# A nanobody against a staphylococcal toxin 50 domain

The target is a Bacterial toxin 50 domain-containing protein from Staphylococcus.

Target sequence: MKGKQTPSYTLLKNDELNKMLNQKFGTGRLIIENERKWKNKEIINFGQIIGKYYIDGKFIETKWGTVHYSKTGSHIIPNGKEGK

Starting nanobody, numbered sequentially along the chain: EVQLVESGGGLVQPGGSLRLSCAASGVSPNVLVMGWFRQAPGKGREFVATHVRRGGRSRTNYADSVKGRFTISRDNAGNSVYLQMNSLRAEDTAVYYCLFADPPIDPDSDEYNYWGQGTQVTVSS

The predicted pose of the binder on its target:
Amino acid sequence: MKGKQTPSYTLLKNDELNKMLNQKFGTGRLIIENERKWKNKEIINFGQIIGKYYIDGKFIETKWGTVHYSKTGSHIIPNGKEGK
Amino acid sequence: EVQLVESGGGLVQPGGSLRLSCAASGVSPNVLVMGWFRQAPGKGREFVATHVRRGGRSRTNYADSVKGRFTISRDNAGNSVYLQMNSLRAEDTAVYYCLFADPPIDPDSDEYNYWGQGTQVTVSS
Repeated sequence: MKGKQTPSYTLLKNDELNKMLNQKFGTGRLIIENERKWKNKEIINFGQIIGKYYIDGKFIETKWGTVHYSKTGSHIIPNGKEGK
Repeated sequence: EVQLVESGGGLVQPGGSLRLSCAASGVSPNVLVMGWFRQAPGKGREFVATHVRRGGRSRTNYADSVKGRFTISRDNAGNSVYLQMNSLRAEDTAVYYCLFADPPIDPDSDEYNYWGQGTQVTVSS
């Protein structure tokens, strides 16, 4: 059972995250499903600690995040190296 | 209706150059992602280059195998993307596909996720 209540969270305020996104968008790996469908996500190494992600009962600091692009606003979900 | 038309492929000797073009119709000029991918025989489609435009800013990214040799660019006046390929090698032989992608207004939709039909690049002596 892999119940994913893994509450990643950011250590930075929204304006700091938005600034880093503006500096780093397009530099990471686009997530393409089945070699044909971009999933509106980009995995980025931000080069500095941006938040924590939960694994094996612990919160781990990370420089990595997945950008979720949308028309109404984009956001960053911290995760492990290269998206996990 | 969105249509992507690739051109510029062909046969070239090692060390040569080619310029690929991809022209889109029916697409907003503010599409977030334009890119090039390639597929060699017996392999999956692999990333070559992307041009991402967001908030008046643009970023390019390249696969390590093509950095310094290939340049992606985007036509500001229209929905065209280009790939300048210099110092071509035999391992660059593949069908090259352009990608135009944008997040949809409905997050559950796949509306703006379009690929061209491909153009063959063959690098051979």

All structures here are computer models, and the binding outcomes drawn from them are predictions, not measurements.

## CDR2 and the target's F25 loop

The first variant combines R54→N and R57→L in the nanobody's CDR2, and is predicted to improve binding. R54 touches target L21 and F25 and hydrogen-bonds to N22, while the shorter asparagine keeps only F25. At 57, leucine retains arginine's contact with target F25 and adds N22. A nonpolar side chain plausibly suits that aromatic ring, though neither mutation is tested alone. This becomes the working design.

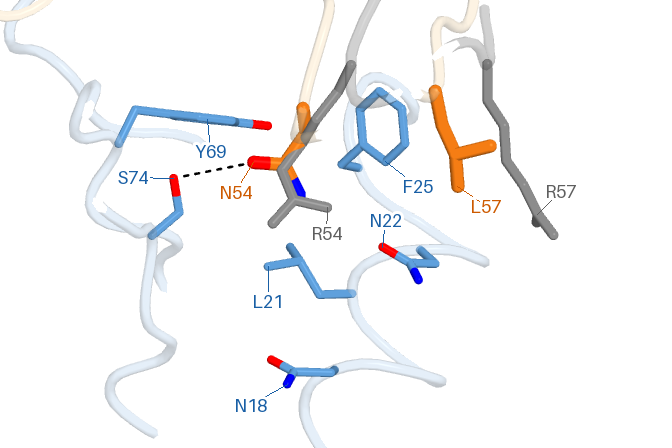
R54→N and R57→L near target L21, N22 and F25, with old side chains gray, new ones orange and target residues blue. Dashes in these pictures mark polar contacts in a single prediction; the text counts only contacts that most of the models share.

R59→N, also in CDR2, improves predicted affinity for the target. The arginine hydrogen-bonds to the backbone of target N22, Q23 and F25. Asparagine gives up the N22 bond, keeps the others, and rests against target F25 and T27. A short amide may hold this backbone with less loss of flexibility than a long, charged chain. The mutation is carried forward.

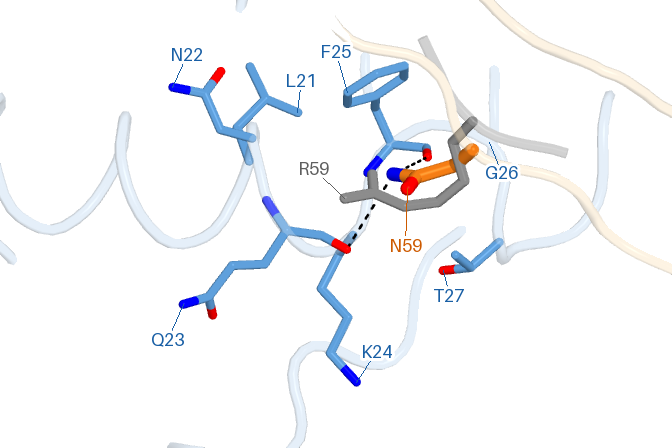
R59→N beside target residues L21 through T27.

## The W38 and F25 patches

If V33→N in CDR1 and P103→Y in CDR3 go ahead, the working design is expected to remain by far the better binder. Both original residues lie against target W38, and the proline also meets N40, Y69 and S70. The variant yields no reliable bound structure, so its contacts cannot be read. Added polarity at 33 or bulk at 103 could be responsible. Both are dropped.

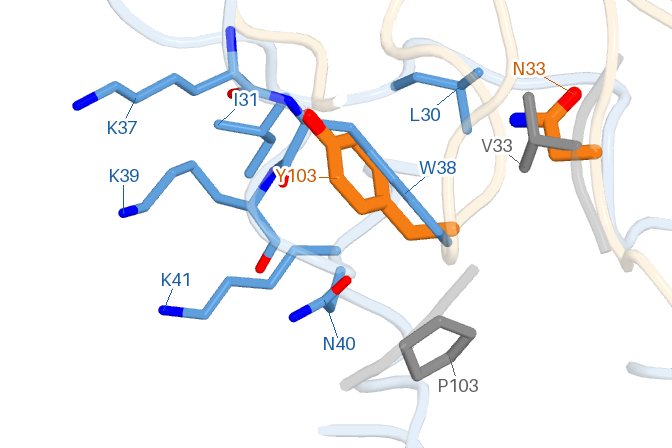
V33→N and P103→Y, laid onto the earlier design's pose, near target L30, W38 and N40.

With V52→L and N54→R in place in CDR2, predicted binding is stronger than for the working design. Leucine covers target F25 and G26 as valine does, perhaps more fully. The restored arginine regains target L21 and the hydrogen bond to N22. Position 54 has now changed in both directions in improved variants, each time with a partner, so its own contribution is unresolved. Both mutations join the working design.

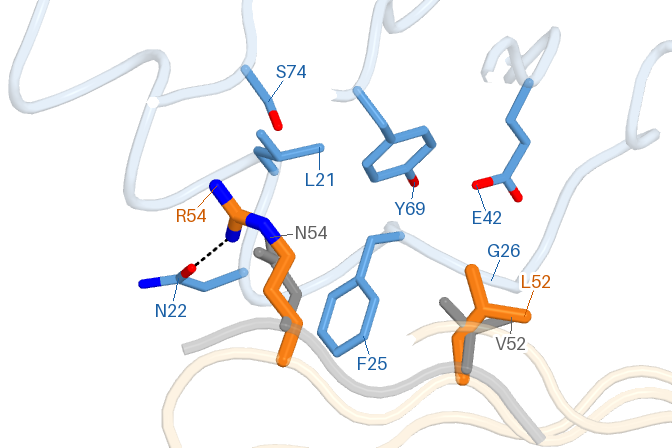
V52→L and N54→R near target L21, N22, F25 and G26.

V33→A in CDR1 is predicted to weaken binding. Valine's branched side chain reaches target W38, whereas alanine makes no lasting contact. Gains elsewhere, including a salt bridge from binder D110 to target K37, do not compensate. Since this mutation stands alone, it is good evidence that nonpolar contact with the tryptophan matters. Valine stays.

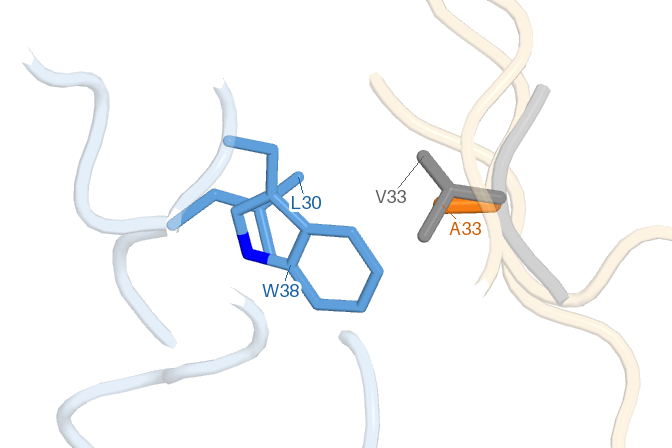
V33→A beside target L30 and W38.

## CDR3 beside W38 and K71

D102→K with P103→N lowers predicted affinity. In this stretch of CDR3, aspartate forms a salt bridge with target K71. Lysine reverses the charge, loses the bridge and only grazes target W38. Asparagine trades proline's broad contact with target W38, N40, Y69 and S70 for a faint touch on S70 and K71. Either loss could explain the result, and neither mutation is kept.

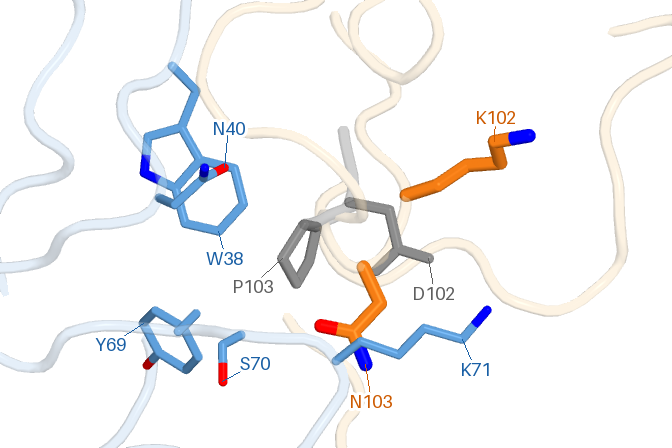
D102→K and P103→N near target W38, Y69, S70 and K71.

If A101→F and E111→Q go ahead in CDR3, the variant is expected to roughly match the working design. Phenylalanine keeps alanine's contact with target W38 and extends to I32. Glutamate only brushes target K37, while glutamine hydrogen-bonds to the W38 backbone. Meanwhile, binder R45 stops packing against target E35. There seems to be room for a ring at 101, but the pair brings no net gain and is set aside.

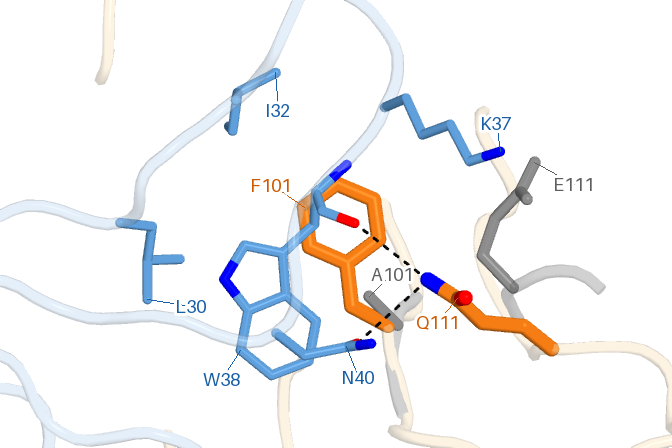
A101→F and E111→Q near target I32, K37 and W38.

## Positions across the CDR loops

With P29→S in CDR1, modelled binding is about the same as for the working design. Neither residue holds a contact with the target, and the loop apparently manages without proline's rigidity here. The working design is unchanged.

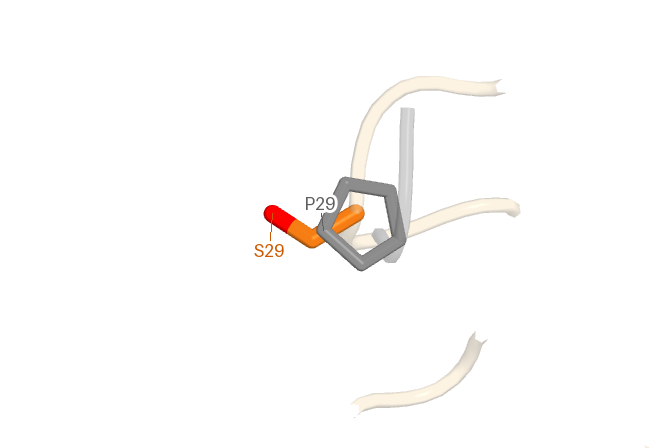
P29→S, with no target residue close enough to draw.

P104→G in CDR3 has essentially no predicted effect on binding. Proline and glycine both only skim target N40 and K71, so there is little packing to lose. P104 stays.

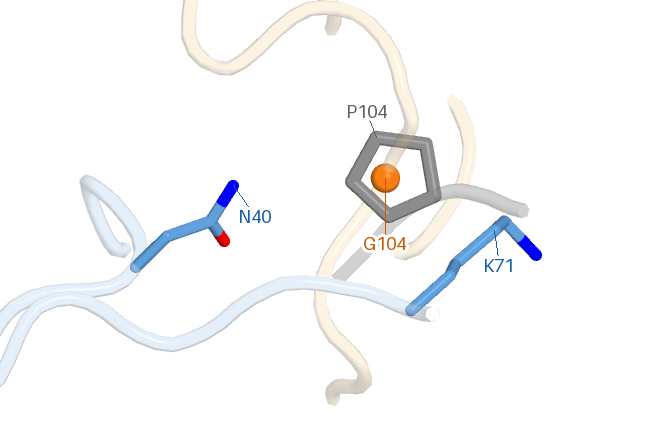
P104→G near target N40 and K71.

R53→N in CDR2 leaves predicted affinity about as it is. Both side chains sit at the fringe of target F25, which suggests that length and charge matter little here. R53 is retained.

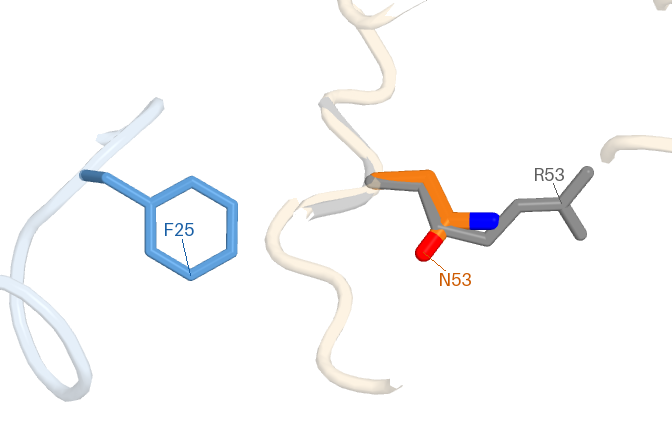
R53→N near target F25.

## CDR1 and CDR3 around W38 and Y69

If A101→G and P103→A go ahead in CDR3, the working design is predicted to be the better binder. Glycine hardly reaches target W38, which A101 contacts. Alanine at 103 keeps target Y69 and S70 but loses W38 and N40. Binder P104 and P107 pick up contacts, including a backbone hydrogen bond from P104 to target K71, yet uncovering the tryptophan probably costs more. The pair is discarded.

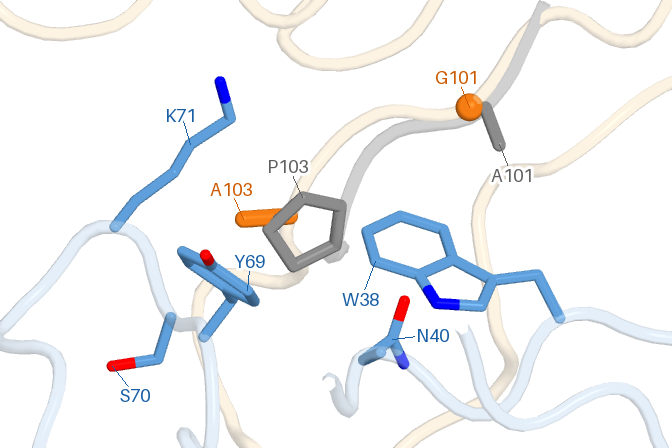
A101→G and P103→A near target W38, N40, Y69 and S70.

With L32→F in CDR1 and S58→L in CDR2, predicted binding is weaker than for the working design. Phenylalanine keeps leucine's contacts with target W38 and Y69 and adds F25. Position 58 only grazes target F25, before and after. These contacts do not explain the decline, a reminder that touching more residues need not mean fitting better. Neither mutation is adopted.

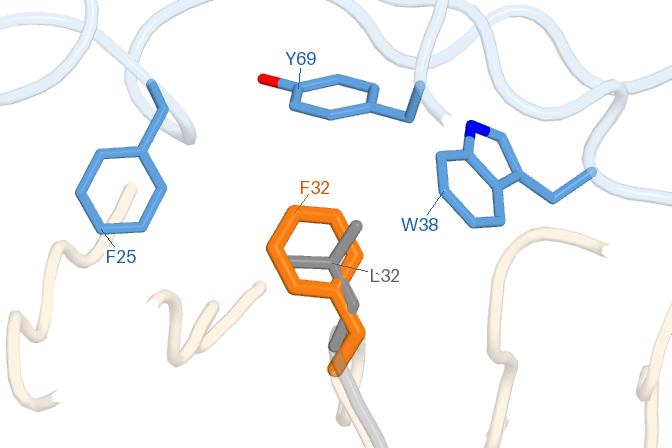
L32→F among target F25, W38 and Y69.

D102→Q with P103→I in CDR3 is predicted to weaken binding. Neutral glutamine loses the salt bridge to target K71 and finds no stable replacement. Isoleucine keeps all of proline's partners and adds K71, but binder L32 comes away from target W38 and Y69. The missing charge or a shifted fit could be the cause. D102 and P103 stay.

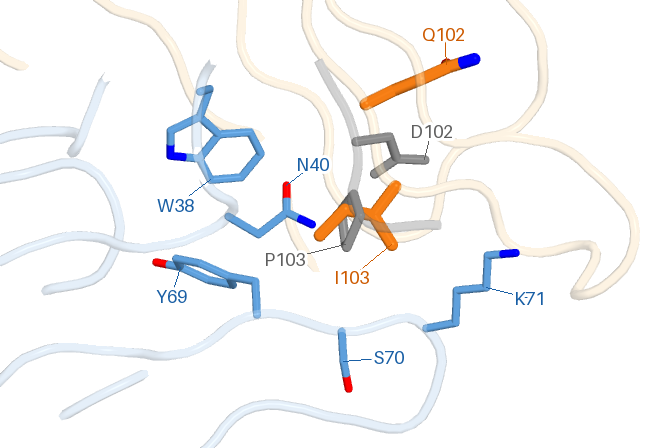
D102→Q and P103→I near target W38, N40, Y69, S70 and K71.

## The target's lysines and the F25 loop

E111→D in CDR3 leaves computed affinity essentially unchanged. The side chain shortens but keeps its charge, and both versions make only glancing contact with target K37. It is not carried forward.

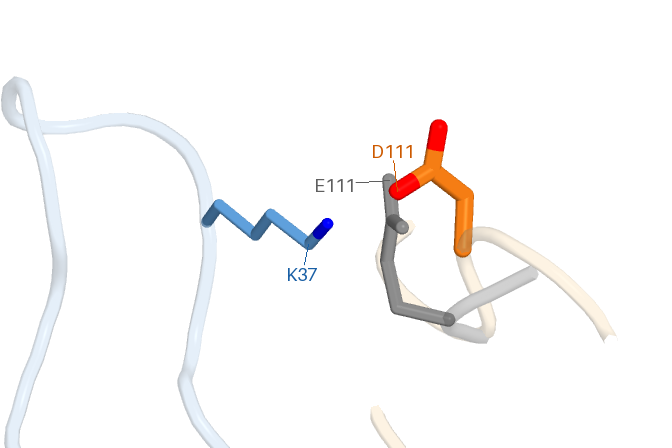
E111→D near target K37.

If R53→Y in CDR2 and I105→L in CDR3 go ahead, the variant is expected to bind about as well as the working design. Tyrosine, like arginine, scarcely meets target F25. Leucine lies against target K71 as isoleucine does, presumably along the lysine's hydrocarbon stem. A salt bridge from binder D110 to target K37 appears without evident benefit. The working design stands.

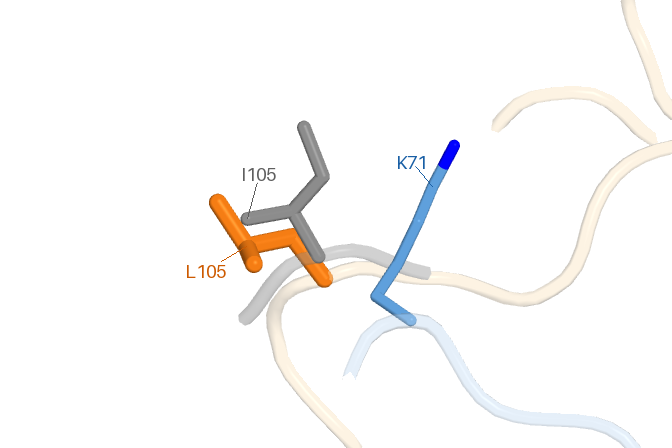
I105→L beside target K71.

With N59→P in CDR2, predicted binding is far weaker than for the working design. Asparagine hydrogen-bonds to the backbone of target Q23 and F25 and packs against F25. Proline has no hydrogen-bond donor and only brushes target N22, while binder R54 loses its contact with target L21. The lost bonds are a likely cause, possibly compounded by proline distorting the loop. N59 stays.

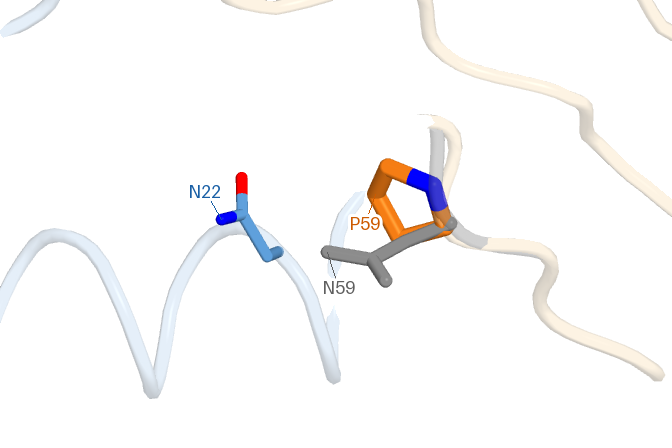
N59→P near target N22, with the old binder laid onto the new pose.

## The whole interface

The best design overall carries V52→L, R57→L and R59→N, with R54 back as it began. It is predicted to bind far better than the starting nanobody, and its interface is modelled with confidence.

Final sequence: EVQLVESGGGLVQPGGSLRLSCAASGVSPNVLVMGWFRQAPGKGREFVATHLRRGGLSNTNYADSVKGRFTISRDNAGNSVYLQMNSLRAEDTAVYYCLFADPPIDPDSDEYNYWGQGTQVTVSS

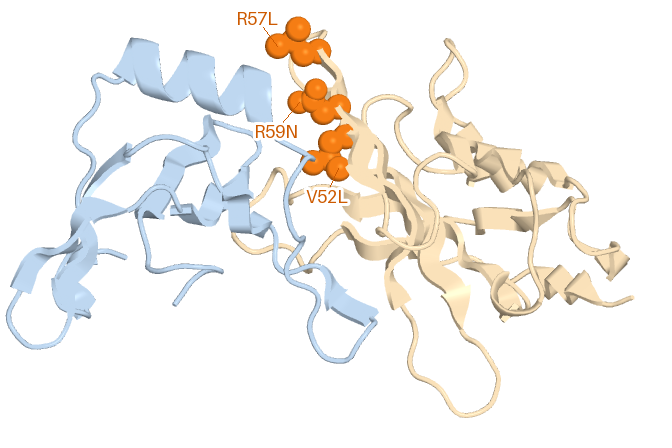
The final complex, with the target pale blue, the binder pale orange and side chains that differ from the start as orange spheres.

Around target F25, the predictions favor nonpolar packing alongside hydrogen bonds to the target's backbone. Binder L52 and L57 supply the packing, though each arrived with another mutation, and R54 reaches target L21 and N22. Position 59 has the clearest preference: asparagine does better than arginine and far better than proline.

Around target W38 and Y69, they favor keeping the compact nonpolar set of binder L32, V33, A101 and P103, with acidic D102 facing target K71. Only V33 is tested alone, but every variant that alters P103 has weaker predicted binding. Binder N61, R45, N113 and W115 also hydrogen-bond to the target's backbone, though their importance is untested.

Binder positions 29, 53, 104, 105 and 111 tolerate the substitutions tried. The predictions argue against stripping side chains from around target W38, giving up the charge pair with K71, or placing proline at binder position 59.